The target was a DUF1569 domain-containing protein from Chitinophagaceae.

Target sequence: MQNLFQPESATGIVMRIARLKPAAKALWGKMNAAQMLAHCKAPLEVALGDRILKHSFIGWLFGKLAKKKMLKEPPFQHNLPTDGSFVVKDERVFSDEQEQLFTLIKRFAEADPQTIAARVHPFFGKMTIDEWGILQWKHLDHHLRQFGV

Starting nanobody, numbered sequentially along the chain: QVQLQESGGGLVQAGGSLRLSCATSTHTLYLYVMAWFRQAPGKEREFVAVLELGDSTTDYANSVKNRFTISRDNAKNTVYLQMNSLKPEDTAVYYCAAQLGPPNLTDPDSYTNWGQGTQVTVSS

Modelled complex:
Amino acid sequence: MQNLFQPESATGIVMRIARLKPAAKALWGKMNAAQMLAHCKAPLEVALGDRILKHSFIGWLFGKLAKKKMLKEPPFQHNLPTDGSFVVKDERVFSDEQEQLFTLIKRFAEADPQTIAARVHPFFGKMTIDEWGILQWKHLDHHLRQFGV
Amino acid sequence: QVQLQESGGGLVQAGGSLRLSCATSTHTLYLYVMAWFRQAPGKEREFVAVLELGDSTTDYANSVKNRFTISRDNAKNTVYLQMNSLKPEDTAVYYCAAQLGPPNLTDPDSYTNWGQGTQVTVSS
């Protein structure tokens, strides 16, 4: 199982992001490439403690059952529901978003995994180190597949 | 933020070899594009070698191709430049450089982190 804490998994994700072209078209959904990169920052920000979400917005839509399903079913289904605060509709600069996403992936890889796992996920509740790493990888993989990389 | 420290420079006769080391302060070296540049007196800093993301993708300046080898040891957080068949034209200060994210760059302006340099002098 791919896990964003693992060097090979993280390197693979970064290489796929590097192959993404600014003009790449989504195979599904409405985001352009820069908006997808911006969207991908939010779950990493949650893991790193940079973004705080209130449980009342997400608890009903996502639960322990949804966590088990998301961790076991690669790849994710198209057009999955997302928290409204993660929706990106404004124009974004591709190179800025790409650089910022690389920086967040580096920060995740450098973080103490115990510090990450001490946080309670706003949708899925308490998660193990492996669950955090798998979920982060699967989210990035999902959107990279969305853009054919 | 990533600190880089070069070592292994010195005086060597033409035809000889040196191995430069670049110690890094990061345990996620595998996420960085790492490169060597050099600067001879009175000249601009020039590209020597780059180690792109992944296990094996490298590129070299034409002047050093087949003589120099860039490598990394992720367990030791160190990048190396093996320099063989050295020529007086290789005399320069050699710099280790790093950038996070997309590969490609022989342009020194793209690198965000630099070491202080190590002198290599090749006598004729």

All structures and binding outcomes described here were predicted by computer, and none was measured.

## Variant 1

Tyr30Thr and Gly54Trp were introduced into the starting nanobody, the first reference. In CDR1, Tyr30 had rested against target Pro7, while Gly54 in CDR2 had only grazed target Thr11.

The pair was predicted to impair binding severely, and no reliable bound arrangement emerged. Losing an aromatic ring against proline or crowding the interface with tryptophan could each have been responsible.

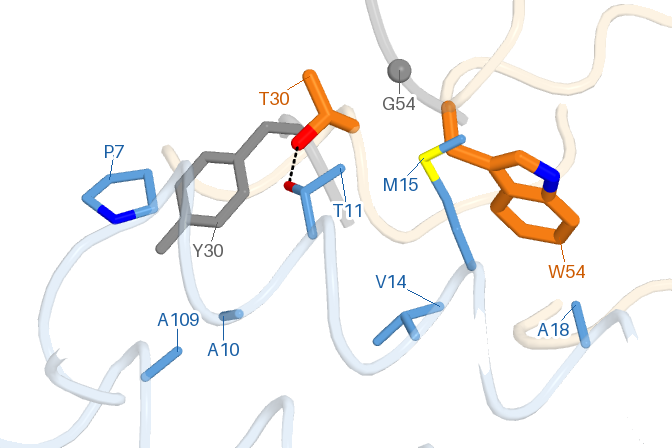
Gly54Trp and Tyr30Thr near target Pro7 and Thr11, with old side chains gray, new ones orange and target residues blue. Each close-up shows one of several predicted models, with close polar atoms joined by dashes; the text goes by what most predictions agree on, which may be fewer bonds.

## Variant 2

Thr28Lys, Leu53Gly and Leu100Ser altered all three CDR loops. Thr28 had contacted target Ala109 and hydrogen-bonded to Glu110. Leu53 had covered target Val14 and Met15, and Leu100 target Phe102 and Lys106.

Predicted affinity decreased sharply. The nanobody could not be placed with confidence, plausibly because removing two leucines stripped away much of its nonpolar contact surface.

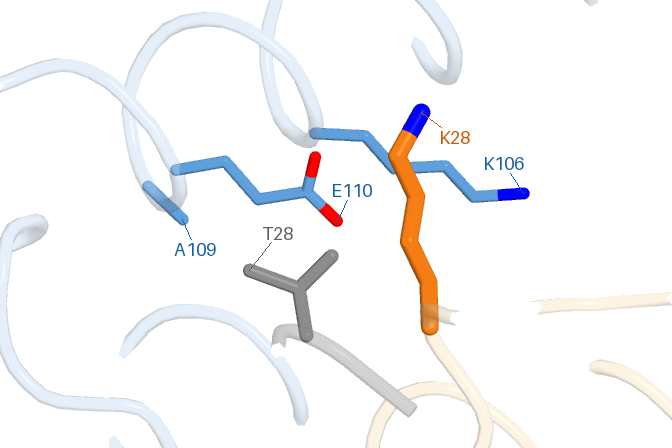
Thr28Lys beside target Lys106, Ala109 and Glu110.

## Variant 3

This variant combined Thr28Ala, Leu53Pro and Thr112Lys. Thr28 had engaged target Ala109 and Glu110, and Leu53 target Val14 and Met15. Thr112, in CDR3, had no consistent partner.

The modelled interface improved, and this design became the reference. Lys112 formed a salt bridge with target Glu99. Ala28 stayed against target Glu110 without the hydrogen bond, Pro53 only brushed target Thr11 and Met15, and binder Leu31 gained contact with target Val14. The charge pair and the extra leucine contact may have outweighed the losses, although no mutation was tested separately.

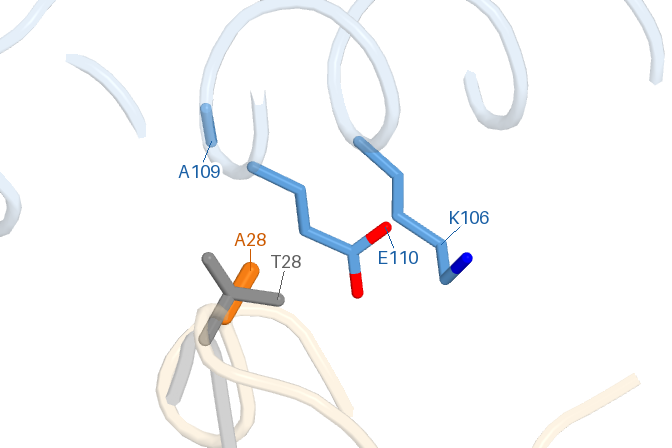
Thr28Ala with target Lys106, Ala109 and Glu110.

## Variant 4

Tyr30Phe, Tyr32Arg and Gly101Ala came next. The tyrosines had lain against target Pro7 and Lys106 respectively, and Gly101 had lightly touched target Phe102.

The combination was predicted to be highly damaging and gave no dependable complex. Arginine may have been repelled by the positive charge of target Lys106, but the lost hydroxyl at binder position 30 or the added methyl at 101 could also have mattered.

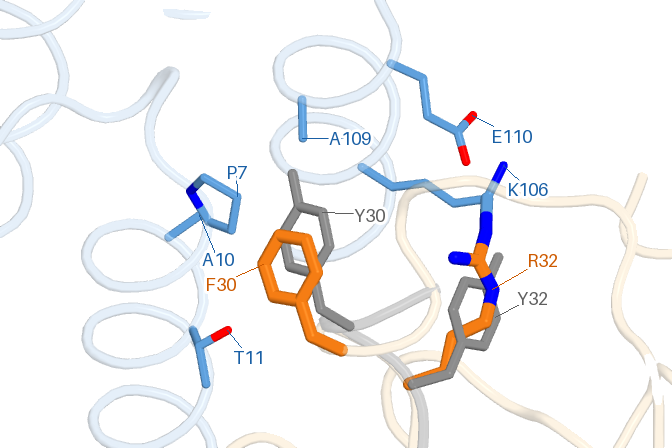
Tyr30Phe and Tyr32Arg near target Pro7 and Lys106.

## Variant 5

Val33Thr in CDR1 and Thr57Ser in CDR2 replaced two residues that had made no lasting contact with the target.

Predicted affinity increased, and both mutations were carried into the new reference. Neither new side chain engaged the target steadily. Elsewhere, binder Pro103 gained contact with target Met15, while binder Pro102 lost contact with target Ala18. An indirect adjustment of the loops was possible, but the contacts did not explain the gain.

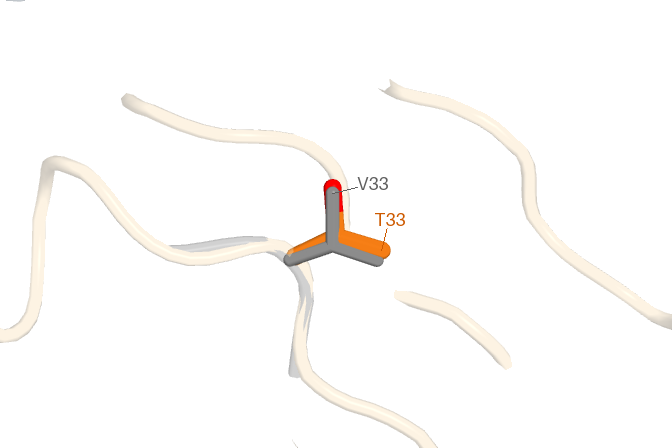
Val33Thr, with no target residue near enough to be shown.

## Variant 6

Tyr30Leu removed the ring that had met target Pro7, and Leu100Tyr added one where leucine had touched target Phe102 and Lys106.

The modelled interface deteriorated greatly, leaving no well-defined binding mode. Both new residues could make nonpolar contacts, which suggested that shape mattered at one or both sites.

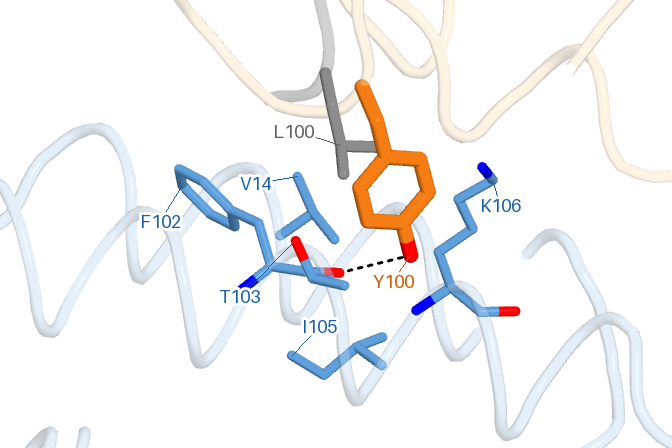
Leu100Tyr beside target Phe102 and Lys106.

## Variant 7

Glu52Ser was paired with Pro102Leu. Glu52 in CDR2 had skimmed target Met15, and Pro102 in CDR3 had leaned on target Phe102.

The pair was predicted to be advantageous and joined the reference. Leu102 reached both Ala18 and Phe102 of the target, Ser52 had no stable contact, and binder Leu31 added target Thr11. Leucine probably spanned the two nonpolar helix residues better than proline, though removing a charge near methionine may also have helped.

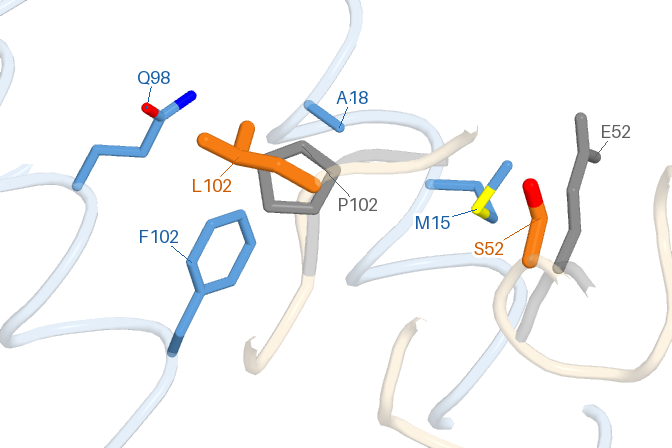
Pro102Leu and Glu52Ser with target Met15, Ala18 and Phe102.

## Variant 8

Leu102Pro, Pro103Asp and Asp107Ser all fell in CDR3. Leu102 had bridged target Ala18 and Phe102, Pro103 had met target Met15, and Asp107 had lacked a regular partner.

These mutations were predicted to impair binding. Pro102 contacted target Val14, Met15 and Ala18 but not Phe102, and neither Asp103 nor Ser107 held a contact. The likely costs were leaving the aromatic ring and offering a charged side chain to a nonpolar methionine.

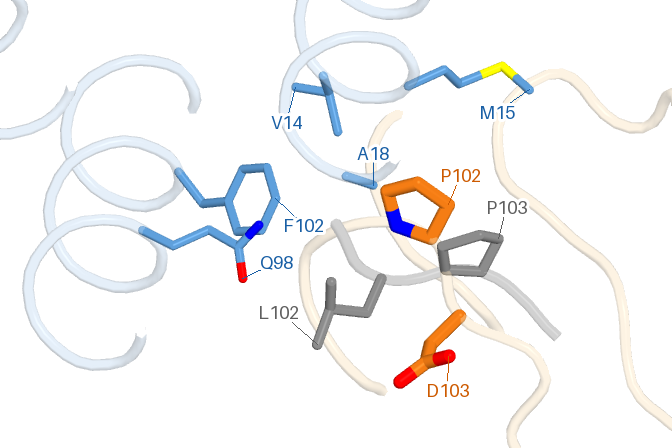
Leu102Pro and Pro103Asp near target Met15, Ala18 and Phe102.

## Variant 9

Tyr30Ile and Leu31His changed neighbours in CDR1. Tyr30 had touched target Pro7, while Leu31 had nestled among target Ala10, Thr11, Val14 and Lys106.

A large decrease in predicted affinity followed, with no trustworthy placement of the nanobody. Polar histidine may have suited the largely nonpolar site poorly, and the tyrosine ring was lost as well.

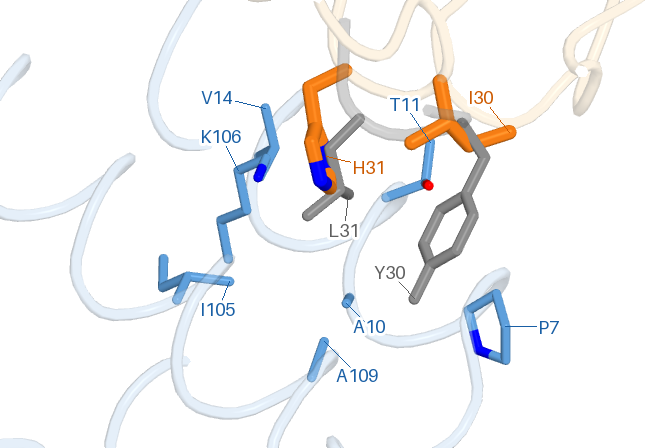
Leu31His and Tyr30Ile among target Pro7, Ala10, Val14 and Lys106.

## Variant 10

Leu31Arg was combined with Ser56Asn. Leu31 had occupied the site lined by target Ala10, Thr11, Val14 and Lys106, and Ser56 in CDR2 had just reached target Met15.

Binding was predicted to be strongly impaired, and the complex was too uncertain to assign contacts. Arginine seemed the likelier cause, since it would bring a long, positive side chain into a nonpolar site beside a lysine.

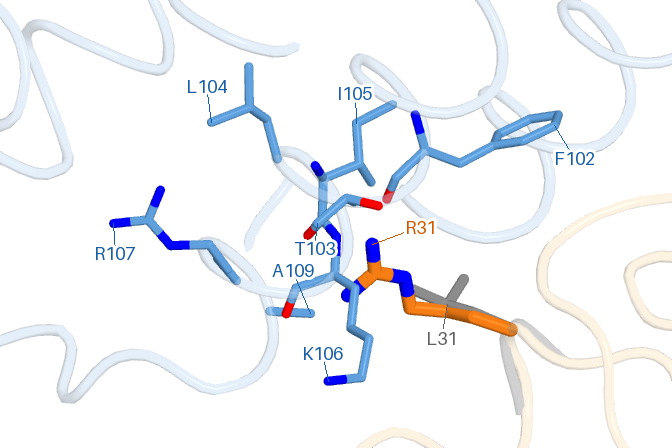
Leu31Arg, overlaid on the reference pose, near target Phe102, Lys106 and Arg107.

## Variant 11

Leu31Val shortened the side chain that had touched target Ala10, Thr11, Val14 and Lys106. Lys112Trp replaced the salt-bridge partner of target Glu99.

Together they were predicted to be very damaging, and no convincing complex formed. Tryptophan could not supply the charge pair, and valine may have been too short to fill the leucine's place.

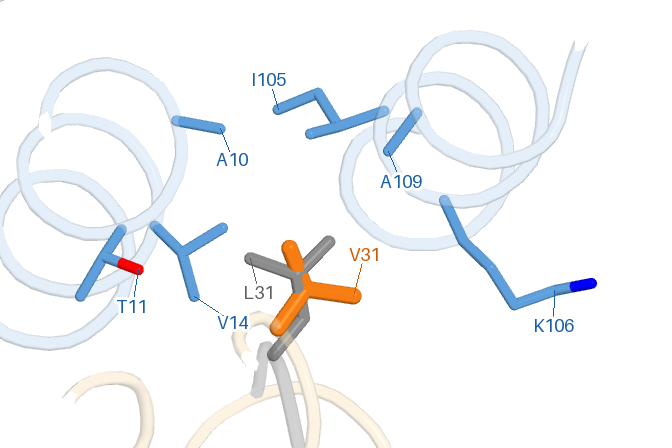
Leu31Val among target Ala10, Thr11, Val14 and Lys106.

## Variant 12

The mutations were Thr26Asn, Tyr30Trp and Leu100Tyr. Thr26 had hydrogen-bonded to target Glu110, Tyr30 had covered target Pro7, and Leu100 had adjoined target Phe102 and Lys106.

Predicted affinity decreased steeply, and the nanobody's position was unresolved. Two larger side chains may have overfilled their sites, while asparagine may not have reproduced threonine's hydrogen-bond geometry.

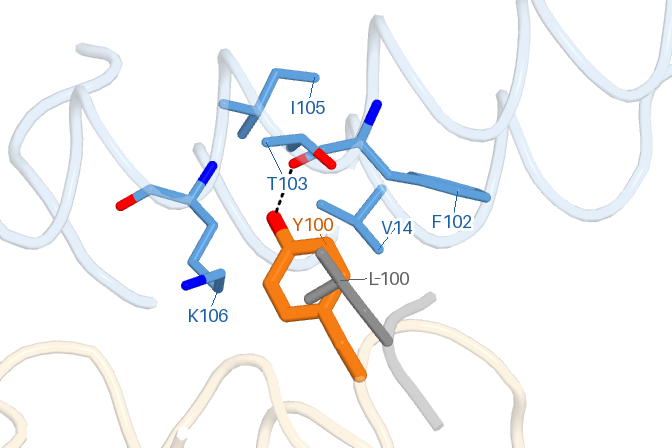
Leu100Tyr near target Val14, Phe102 and Lys106.

## Variant 13

Leu31Asp and Leu100Tyr replaced two leucines that had shared target Lys106. Leu31 had also met target Ala10, Thr11 and Val14, and Leu100 target Phe102.

The modelled interface deteriorated severely, with no credible bound orientation. Although aspartate can pair with lysine, burying its charge among nonpolar groups was probably costly. Tyr100 had now appeared in three poor variants, but never alone.

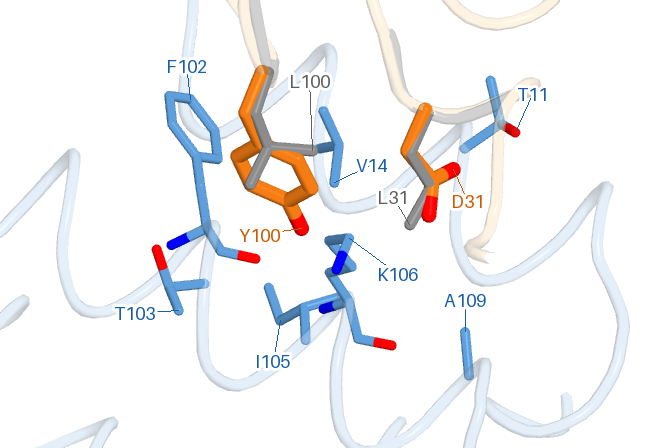
Leu31Asp and Leu100Tyr, overlaid on the reference pose, with target Val14, Phe102 and Lys106.

## Variant 14

Leu31Phe and Gly54Leu enlarged two residues near target Thr11. Gly54 had only brushed it, whereas Leu31 had sat against it and target Ala10, Val14 and Lys106.

This pair was predicted to impair binding greatly, and no contacts could be assigned reliably. Added bulk at two nearby positions may have kept the loops from settling against the helix.

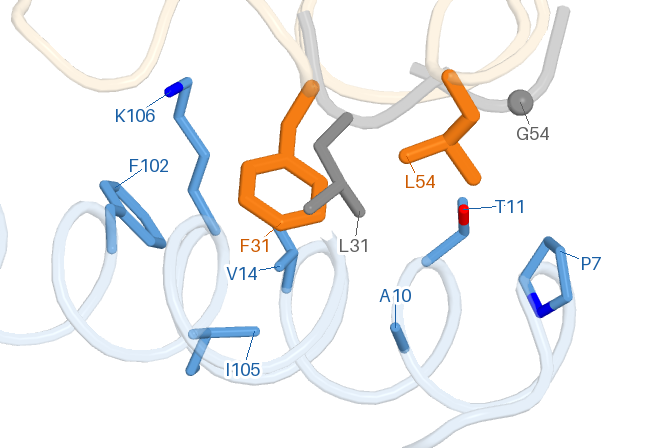
Leu31Phe and Gly54Leu around target Ala10, Thr11 and Val14.

## Variant 15

Leu31Ile, Ser56Pro and Leu102Ser were tried together. Leu31 had contacted target Ala10, Thr11, Val14 and Lys106, Ser56 had grazed target Met15, and Leu102 had spanned target Ala18 and Phe102.

Predicted affinity decreased markedly. Ile31 lost target Thr11, Pro56 had no steady partner, and Ser102 kept only a faint contact with target Ala18. Binder His27 lost its backbone hydrogen bond to target Glu110, and binder Ala28 shifted from that glutamate to target Ala109. Weaker packing in both CDR1 and CDR3 was a likely explanation.

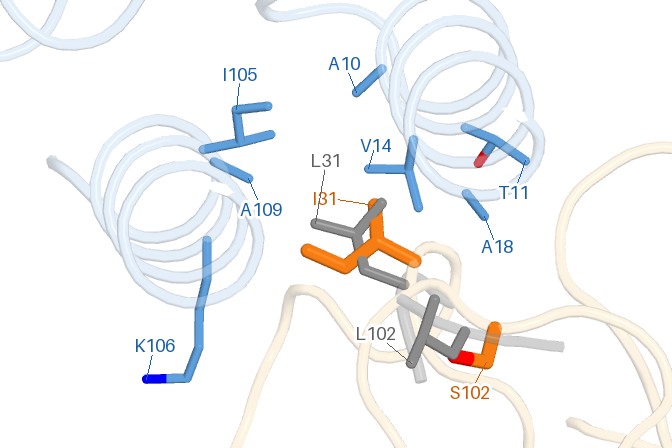
Leu31Ile and Leu102Ser with target Thr11, Val14, Ala18 and Lys106.

## Variant 16

Leu102Pro, Leu105Gly and Thr106Arg altered CDR3. Of the old residues, only Leu102 had consistently touched the target, at Ala18 and Phe102.

The modelled interface deteriorated. Pro102 met target Met15 and Ala18 but not Phe102, binder Pro103 lost target Met15, and the new Gly105 and Arg106 found no lasting partners. As in variant 8, proline seemed a poorer bridge than leucine, though glycine may also have loosened the loop.

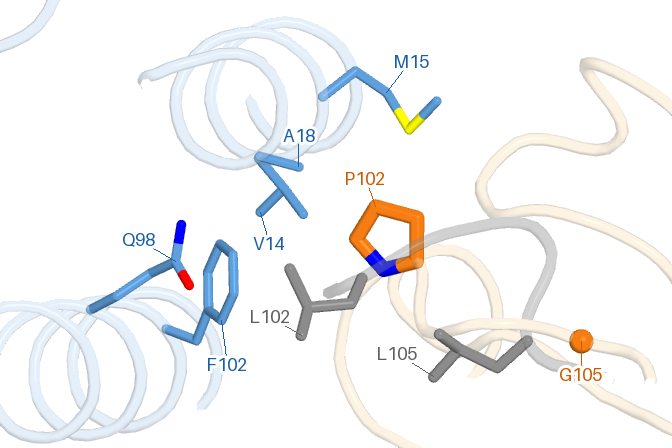
Leu102Pro and Leu105Gly with target Met15, Ala18 and Phe102.

## Variant 17

Leu31Tyr was accompanied by Gly101Val. Leu31 had lain among target Ala10, Thr11, Val14 and Lys106, while Gly101 had made glancing contacts with target Val14, Met15, Ala18 and Phe102.

The mutations were predicted to be severely damaging, and the binding mode became uncertain. Glycine's close surroundings probably left little room for valine, and tyrosine may have fitted the leucine site poorly.

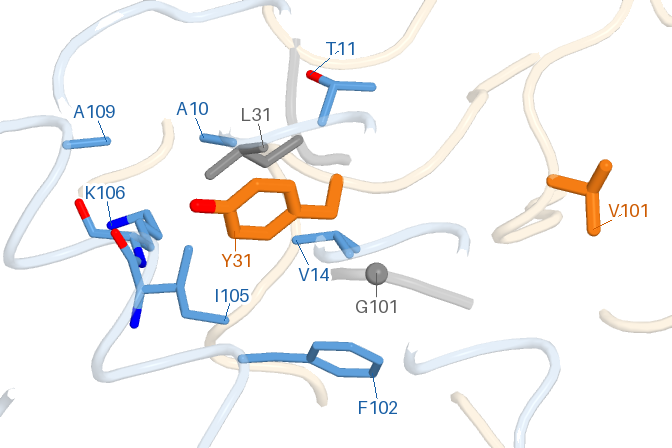
Leu31Tyr and Gly101Val near target Thr11, Val14, Phe102 and Lys106.

## Variant 18

Thr26Leu and Leu31Phe both lay in CDR1. Thr26 had hydrogen-bonded to target Glu110, and Leu31 had touched target Ala10, Thr11, Val14 and Lys106.

Predicted affinity decreased greatly. Phe31 kept the leucine's partners and added target Ile105 and Ala109, and binder Pro103 gained target Ala18. However, Leu26 made no stable contact, and binder His27 also lost its backbone hydrogen bond to target Glu110. Broader nonpolar contact apparently did not make up for the lost hydrogen bonds.

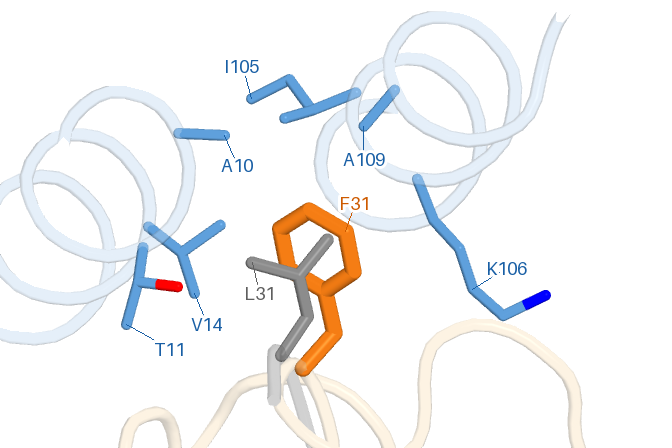
Leu31Phe among target Ala10, Thr11, Val14, Ile105, Lys106 and Ala109.

## What the predictions favored

Variant 7 was the best design overall, with predicted binding far better than that of the start. It carried Thr28Ala, Val33Thr, Glu52Ser, Leu53Pro, Thr57Ser, Pro102Leu and Thr112Lys, and its interface was modelled with confidence.

Final sequence: QVQLQESGGGLVQAGGSLRLSCATSTHALYLYTMAWFRQAPGKEREFVAVLSPGDSSTDYANSVKNRFTISRDNAKNTVYLQMNSLKPEDTAVYYCAAQLGLPNLTDPDSYKNWGQGTQVTVSS

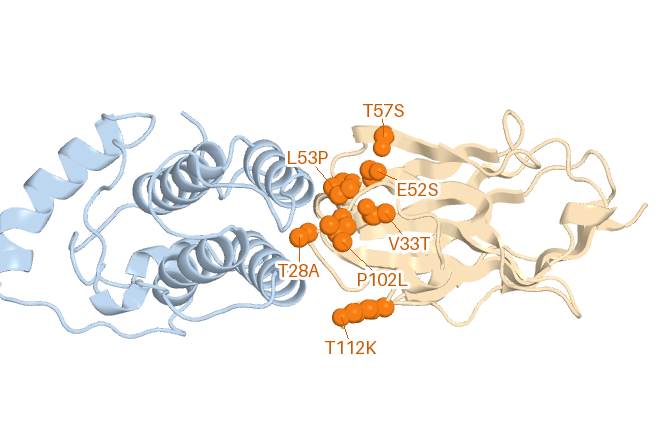
The final complex, with the target pale blue, the binder pale orange and side chains that differ from the start as orange spheres.

On this helical surface, the predictions favored a closely fitted nonpolar core built on three binder leucines. Leu31 sat among target Ala10, Thr11, Val14 and Lys106, Leu100 against target Phe102 and Lys106, and Leu102 across target Ala18 and Phe102. Around them, binder Tyr30 and Tyr32 met target Pro7 and Lys106 respectively, while binder Pro53 and Pro103 covered target Met15.

The favored design also engaged two acidic target residues. Glu110 accepted hydrogen bonds from binder Thr26 and the His27 backbone, with the small Ala28 alongside, and target Glu99 paired with the positive charge of binder Lys112.

Because mutations always came in groups, individual preferences remained inferences. Still, every variant that replaced binder Tyr30, Leu31 or Leu100, or enlarged Gly54 or Gly101, was predicted to bind far worse, even when the substitution was conservative. The predictions favored keeping those residues and the polar links to both glutamates, while avoiding charge or aromatic bulk in place of the leucines at positions 31 and 100.